Side-chain replacements in a minibinder against hydrogenase maturation protease

The target was a bacterial hydrogenase maturation protease.

Target sequence: MAENWQASLSKGLADLERLVVLGTGNALKADDAAGLLVVSLLDHHLTRRQKSKVKVLRAYEIIDAILKKIKNLKPSHLIIVDAINLGKKPGTIIATKIEPEKKRRKKAGGEFYSFLDKLSTETACQIYFLGIQPETLDFGHPITSSVKEAAKKIADFISRLASGKVN

Starting binder: MSLKEKIEKIKKILEEEGYKYLRRIDYVTKEQGEKVIKKYKDNDIGYIIPIDYKFVIIKFGEKYYALAFEKKE

Modelled complex:
Amino acid sequence: MAENWQASLSKGLADLERLVVLGTGNALKADDAAGLLVVSLLDHHLTRRQKSKVKVLRAYEIIDAILKKIKNLKPSHLIIVDAINLGKKPGTIIATKIEPEKKRRKKAGGEFYSFLDKLSTETACQIYFLGIQPETLDFGHPITSSVKEAAKKIADFISRLASGKVN
Amino acid sequence: MSLKEKIEKIKKILEEEGYKYLRRIDYVTKEQGEKVIKKYKDNDIGYIIPIDYKFVIIKFGEKYYALAFEKKE
């Protein structure tokens, strides 16, 4: 069952040396915690041997401190995981390579893209975004089953990449 | 009792239960806070418990806050 996002990551991470997985989101808002759930599951799944190659980070907001942590880890690849409204079935997963600002068709503003531009400028890191379609973002609502299943798929897949089973 | 004092009392209780205080979150709206708090018997405290975290939603005066804790202690 090779979904489009799995194929994209397998290809993009074929030359992986060190992976950082950054989970982002607001844990107060239901499925907006999806990225935080992915890295929590991944941190639990990774063996001590795998943790030499795959590091997890959590950001409740994008700040300079998280940029510094990523730079110090010197990753070859970074995956950022977050909930995003794709207009699709809840739990739908996409993978997108984040290109440097000069290659993007439209300039996006805001703190997130400033963060990405600084990373692209200050590291040789290849950056991927994994988006998960939420079912609800209602404040105080638990993470939904569709998003939990998506997070499990992502964590399992990344764990298999770390063990070399997908290459 | 002041907001600072209320927060310190909650911190002490949760730290004794093995949680580590992370931060205060000031952007909780009235509608958001009331939705959570009404699920609990106390008129000014509620909880959100996502994986590995606990948030205490508090009402203080006319404002609402979330106190973030991590399950590690």

All structures and binding effects described here were predicted, and none were measured.

Step 1. With R to N at position 23, K to R at 39 and I to L at 48, the binder's predicted affinity decreased. Neither the start nor this variant, altered in two strands and the second helix, could be placed reliably on the target, so contacts offered no explanation. The start was retained.

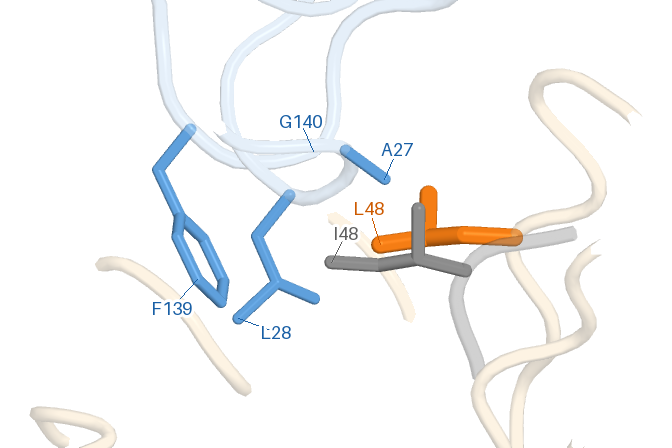
I to L at binder position 48, with the old side chain gray, the new one orange, and target A27, L28, F139 and G140 blue. Each close-up shows one of several predicted models, with close polar atoms joined by dashes; only those that persist from model to model count as bonds in the text.

Step 2. For the binder carrying Q to Y at position 32, K to Q at 39 and Y to I at 53, modelled association was disfavored relative to the start. These replacements in the second helix and third strand left the binding mode uncertain and were dropped.

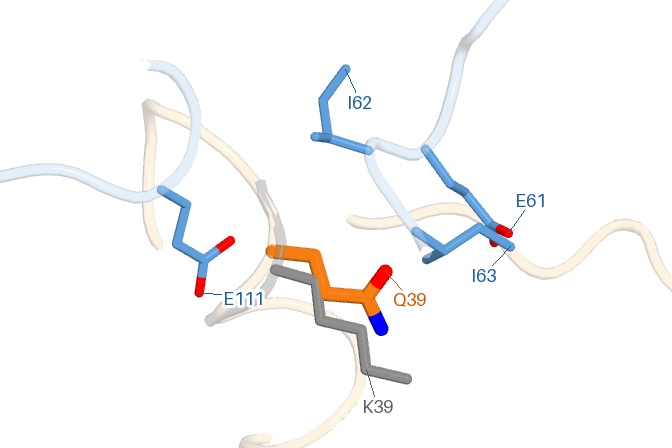
K to Q at position 39 near target E61, I62 and I63, with the old binder overlaid on the new pose.

Step 3. Changing N to K at position 43, Y to L at 53 and F to Y at 55 improved predicted binding, and a defined interface appeared. On the binder's third strand, Y55 rested against target A27 and L28, while L53 grazed target Y60. Binder K43, in a loop, made no lasting contact. The strand replacements therefore seemed the likelier cause, perhaps by fitting that nonpolar surface, though none was tested alone. This became the best design so far.

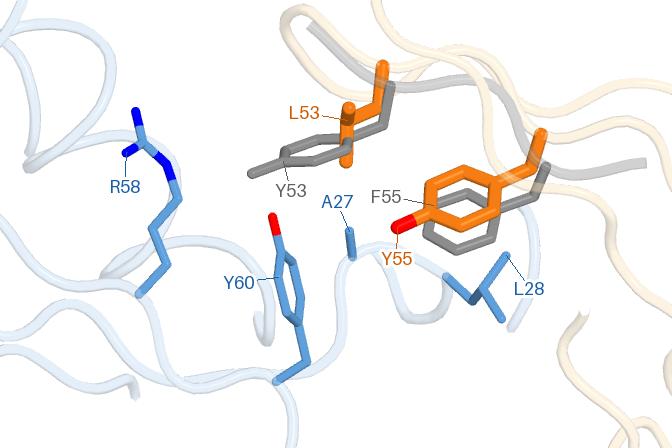
F to Y at position 55 and Y to L at 53, with target A27, L28, R58 and Y60.

Step 4. With R to P at position 23, Y to D at 55 and I to F at 57, expected affinity fell sharply, and no reliable placement remained. Binder R23 had leaned on target Y60, and I57 had brushed target L28 and F139. Proline may have disrupted the first strand, while aspartate probably suited the nonpolar target A27 and L28 poorly.

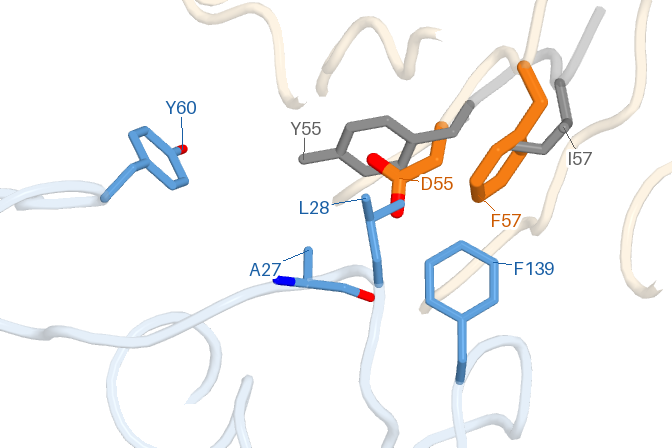
Y to D at position 55 and I to F at 57, with target A27, L28, Y60 and F139.

Step 5. For the binder carrying D to H at position 52, L to I at 53 and Y to V at 55, computed association was strongly disfavored relative to step 3. The binder's loop residue D52 had hydrogen-bonded to target S40, and valine offered much less surface than tyrosine for covering target A27 and L28. Either could have mattered, but the new geometry was too uncertain to tell.

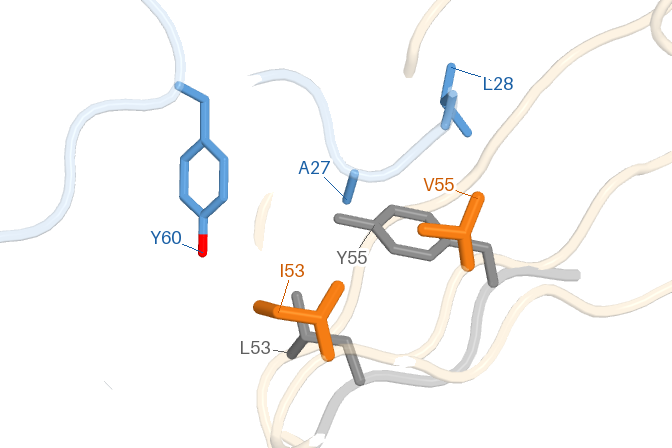
Y to V at position 55 and L to I at 53, with target A27, L28 and Y60.

Step 6. Changing I to Q at position 25, Y to P at 55 and E to P at 73 greatly impaired predicted binding and left the interface undefined. Binder I25 had lightly touched target L28, while terminal E73 had no regular partner. Proline at 55 was the main suspect, since it removed both a contacting ring and a strand's backbone hydrogen-bond donor.

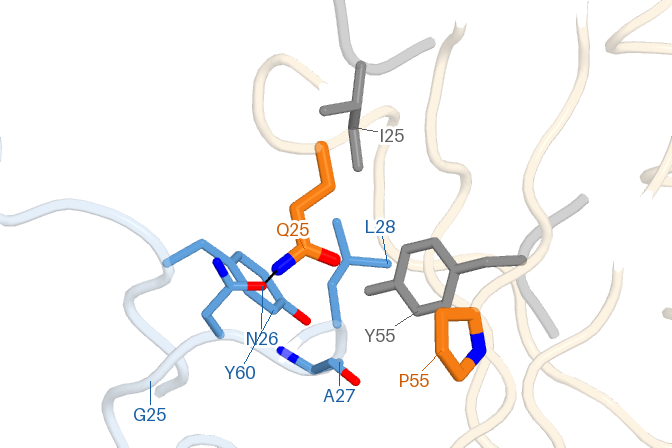
Y to P at position 55 and I to Q at 25, with target N26, A27, L28 and Y60.

Step 7. With R to K at position 23, Y to R at 27 and Y to F at 55, modelled affinity dropped steeply and docking became uncertain. Binder R23 had lain against target Y60, and binder Y27 had skimmed target E61. Lysine lacks arginine's flat end group and phenylalanine lacks tyrosine's hydroxyl, so even these conservative replacements may have altered the fit.

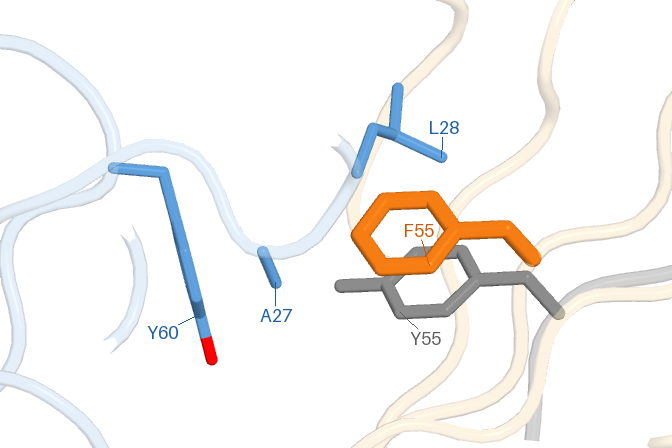
Y to F at position 55, with target A27, L28 and Y60.

Step 8. For the binder carrying V to H at position 28, D to E at 52 and E to T at 73, predicted association was disfavored, with no dependable pose. Binder V28 had offered a nonpolar loop contact to target F139, which the more polar histidine may have suited less. Glutamate kept the charge at 52 but perhaps overreached target S40.

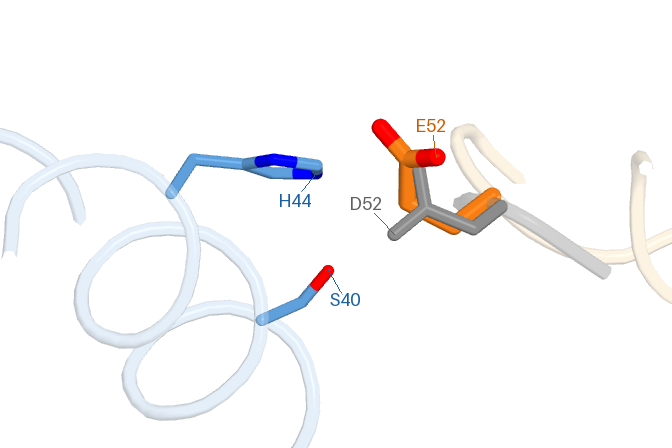
D to E at position 52, overlaid on the earlier pose beside target S40 and H44.

Step 9. Changing R to S at position 23, K to L at 35 and D to S at 52 severely weakened computed binding. The old side chains had respectively met target Y60, grazed target D138 and F139, and hydrogen-bonded to target S40. The serines gave up reach and charge, a plausible cost that the poorly defined complex could not confirm.

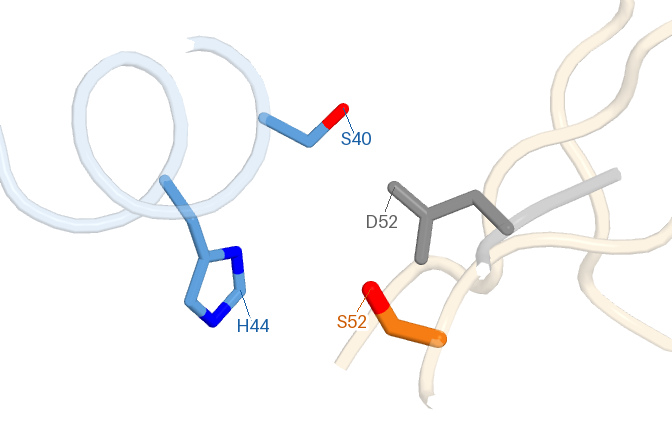
D to S at position 52, with target S40 and H44.

Step 10. With Y to A at position 27, P to K at 50 and I to L at 51, expected affinity decreased greatly, and the binder had no clear placement. Its P50 had sat against target A27, and its I51 against target L36, L37 and I143. A long, charged lysine and a differently branched neighbor may have fitted that nonpolar surface badly.

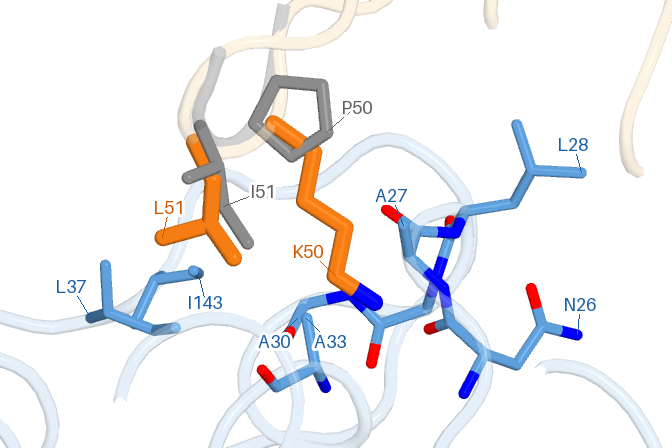
I to L at position 51 and P to K at 50, overlaid on the earlier pose beside target A27, A30, L37 and I143.

Step 11. For the binder carrying I to N at position 51, D to E at 52 and A to I at 66, modelled association was heavily disfavored and the contacts were unresolved. Asparagine probably made a poor partner for target L36, L37 and I143. On the fourth strand, isoleucine may also have crowded target L28, which alanine had only just reached.

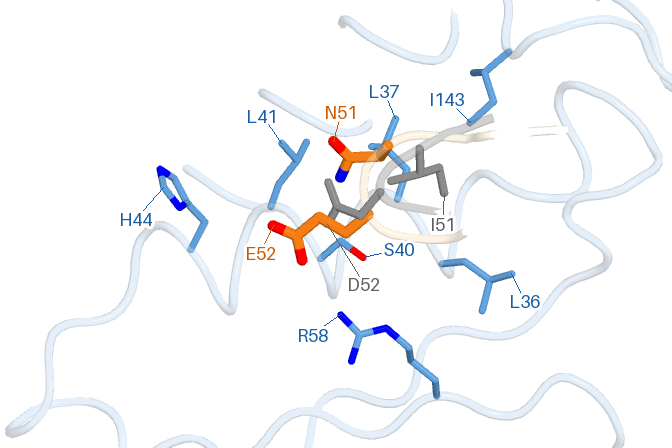
I to N at position 51 and D to E at 52, with target L36, L37, S40, R58 and I143.

Step 12. Changing K to N at position 35, V to H at 36 and Y to W at 55 badly impaired predicted binding, leaving no trustworthy pose. V36 on the binder's second helix had pressed against target F139. Histidine added polarity there, and tryptophan may have been too bulky beside target A27 and L28.

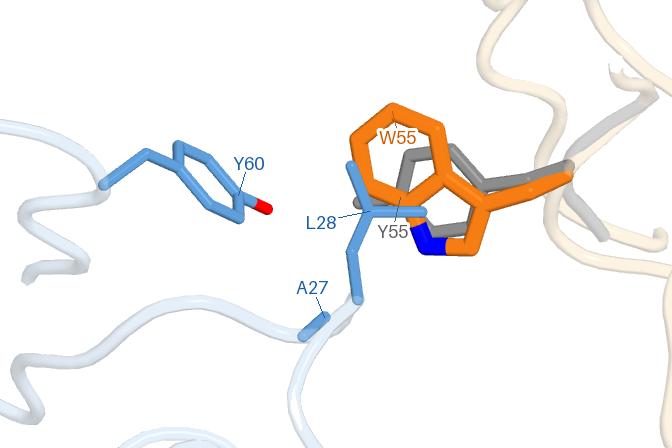
Y to W at position 55, overlaid on the earlier pose beside target A27, L28 and Y60.

Step 13. With Q to E at position 32, P to Y at 50 and Y to F at 55, computed affinity fell sharply and the binding mode became unclear. Binder Q32 had contacted target F139, where a charge may have been costly to bury. Tyrosine possibly needed more room than proline had occupied beside target A27.

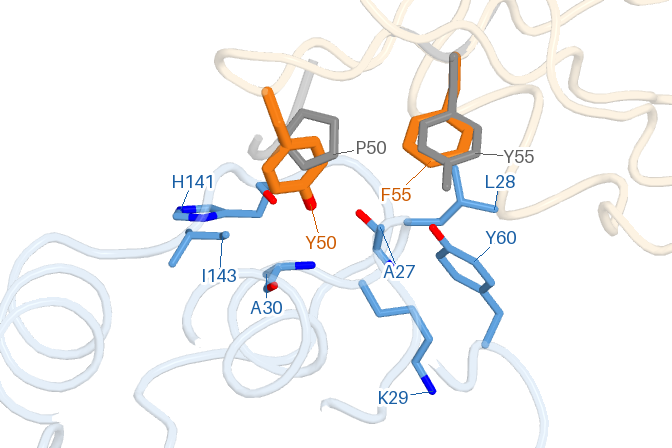
Y to F at position 55 and P to Y at 50, overlaid on the earlier pose beside target A27, L28, A30 and I143.

Step 14. For the binder carrying K to L at position 35, I to G at 48 and Y to F at 55, predicted association was strongly disfavored, again without a settled interface. Binder I48 had covered target F139 and G140. Glycine removed that side chain and may have loosened the second strand. Step 3 remained the best design so far.

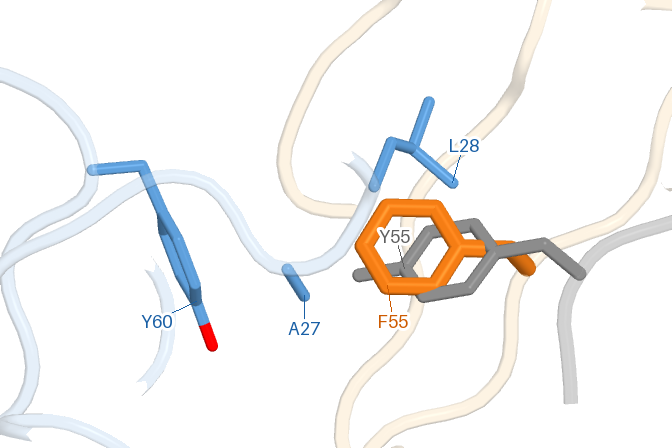
Y to F at position 55, beside target A27, L28 and Y60.

Step 15. Changing I to M at position 49, P to N at 50 and E to Q at 70 greatly improved predicted binding. Where proline had simply rested on target A27, binder N50 hydrogen-bonded to the backbone of target A27, A30 and I143 and nestled against target A27 and P142. Binder M49 and Q70 gained light contacts with target P142 and R58, respectively. Elsewhere, binder L22 met target Y60, I25 settled against target L28, and R23 formed a salt bridge with target E61, although D52 lost its bond to target S40. Asparagine's amide can both donate and accept hydrogen bonds, so bridging the target's loops was the likeliest explanation, though that replacement was not isolated. All three were carried forward.

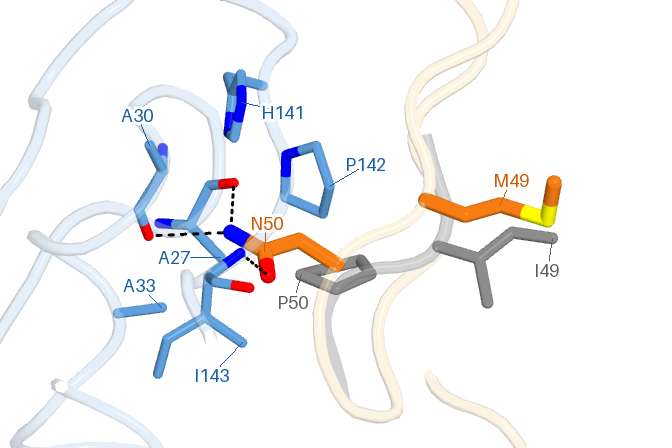
P to N at position 50 and I to M at 49, with target A27, A30, P142 and I143.

Step 16. With Y to D at position 27, V to I at 28 and Y to L at 55, expected affinity decreased relative to step 15. Binder L55 still covered target A27 and L28, I28 pressed closer to target F139, and K35 and D52 gained hydrogen bonds to the target's F139 backbone and S40, respectively. However, binder D27 no longer reached target E61, L22 lost its packing with target Y60, and N50 lost its packing with target A27. The losses apparently outweighed the gains.

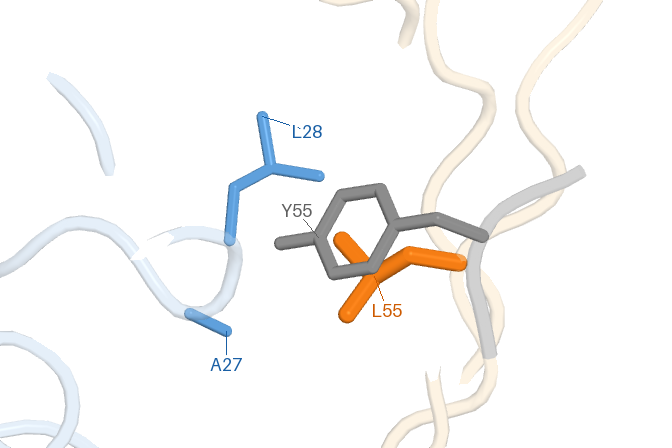
Y to L at position 55, with target A27 and L28.

Step 17. For the binder carrying L to M at position 22, K to I at 35 and Q to G at 70, modelled association was strongly disfavored relative to the best design so far. Methionine preserved the contact with target Y60, and position 35 had no steady partner before or after. Glycine gave up a light touch on target R58, and binder D52 lost its salt bridge to that arginine. Disengaging from it may have driven the decline.

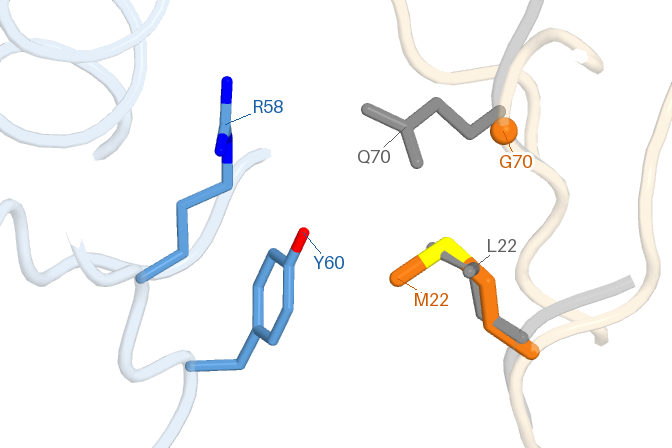
L to M at position 22 and Q to G at 70, with target R58 and Y60.

Step 18. Changing N to F at position 50, I to A at 51 and L to I at 53 severely impaired computed binding, and the binder could no longer be placed reliably. Phenylalanine's side chain could not reproduce asparagine's hydrogen bonds, and alanine was probably too small to span target A33, L36, L37 and I143. Binder L53's fit against target A27 may also have suffered.

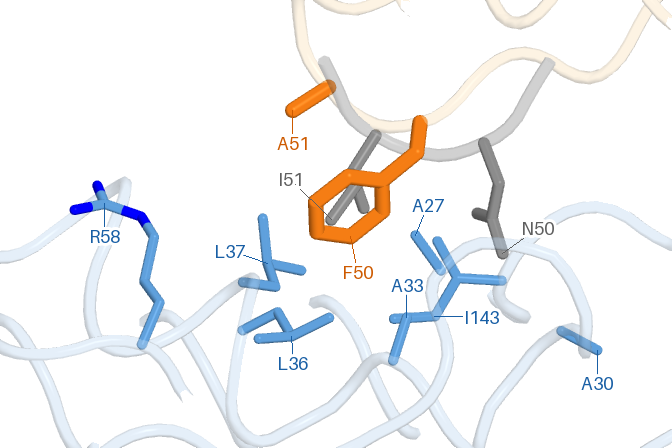
N to F at position 50 and I to A at 51, with target A27, A30, A33, L36, L37 and I143.

Step 19. With R to L at position 23, I to S at 25 and Y to I at 55, predicted affinity decreased greatly. Binder L23 lay against target Y60 but could not keep the salt bridge to target E61, and S25 lost contact with target L28. Binder I55 still met target A27 and L28, yet N50 lost its packing with target A27, as in step 16. Tyrosine at 55 may thus have helped seat the neighboring strand.

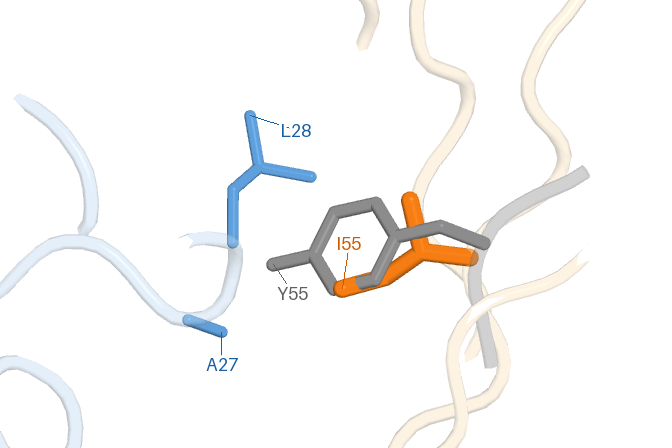
Y to I at position 55, with target A27 and L28.

The best design overall came from step 15 and was predicted to bind far better than the start. It combined K43, L53 and Y55 from step 3 with M49, N50 and Q70.

Final binder: MSLKEKIEKIKKILEEEGYKYLRRIDYVTKEQGEKVIKKYKDKDIGYIMNIDLKYVIIKFGEKYYALAFQKKE

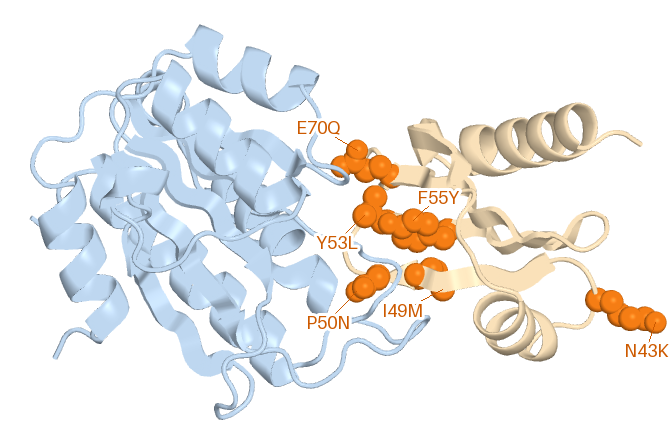
The final complex, with the target pale blue, the binder pale orange, and side chains that differ from the start as orange spheres.

Against this target, the predictions favored a small hydrogen-bonding side chain amid close nonpolar packing. Binder N50 engaged the backbone of the target's loops, while I51 supplied hydrophobic bulk against target A33, L36, L37 and I143. Binder Y55, L53, I25 and A66 together covered target A27 and L28, and binder I48, V36 and the uncharged Q32 gathered around target F139. The favored design also paired binder L22 with target Y60, positive R23 with target E61, and negative D52 with target R58.

The predictions disfavored variants that put large side chains at binder position 50, shrank or added polarity to positions 25, 36, 48 or 51, or gave up either salt bridge. Every variant that replaced Y55 also fared worse, even with another aromatic residue. Because replacements always came in groups, these preferences were inferred from combinations rather than established for single residues.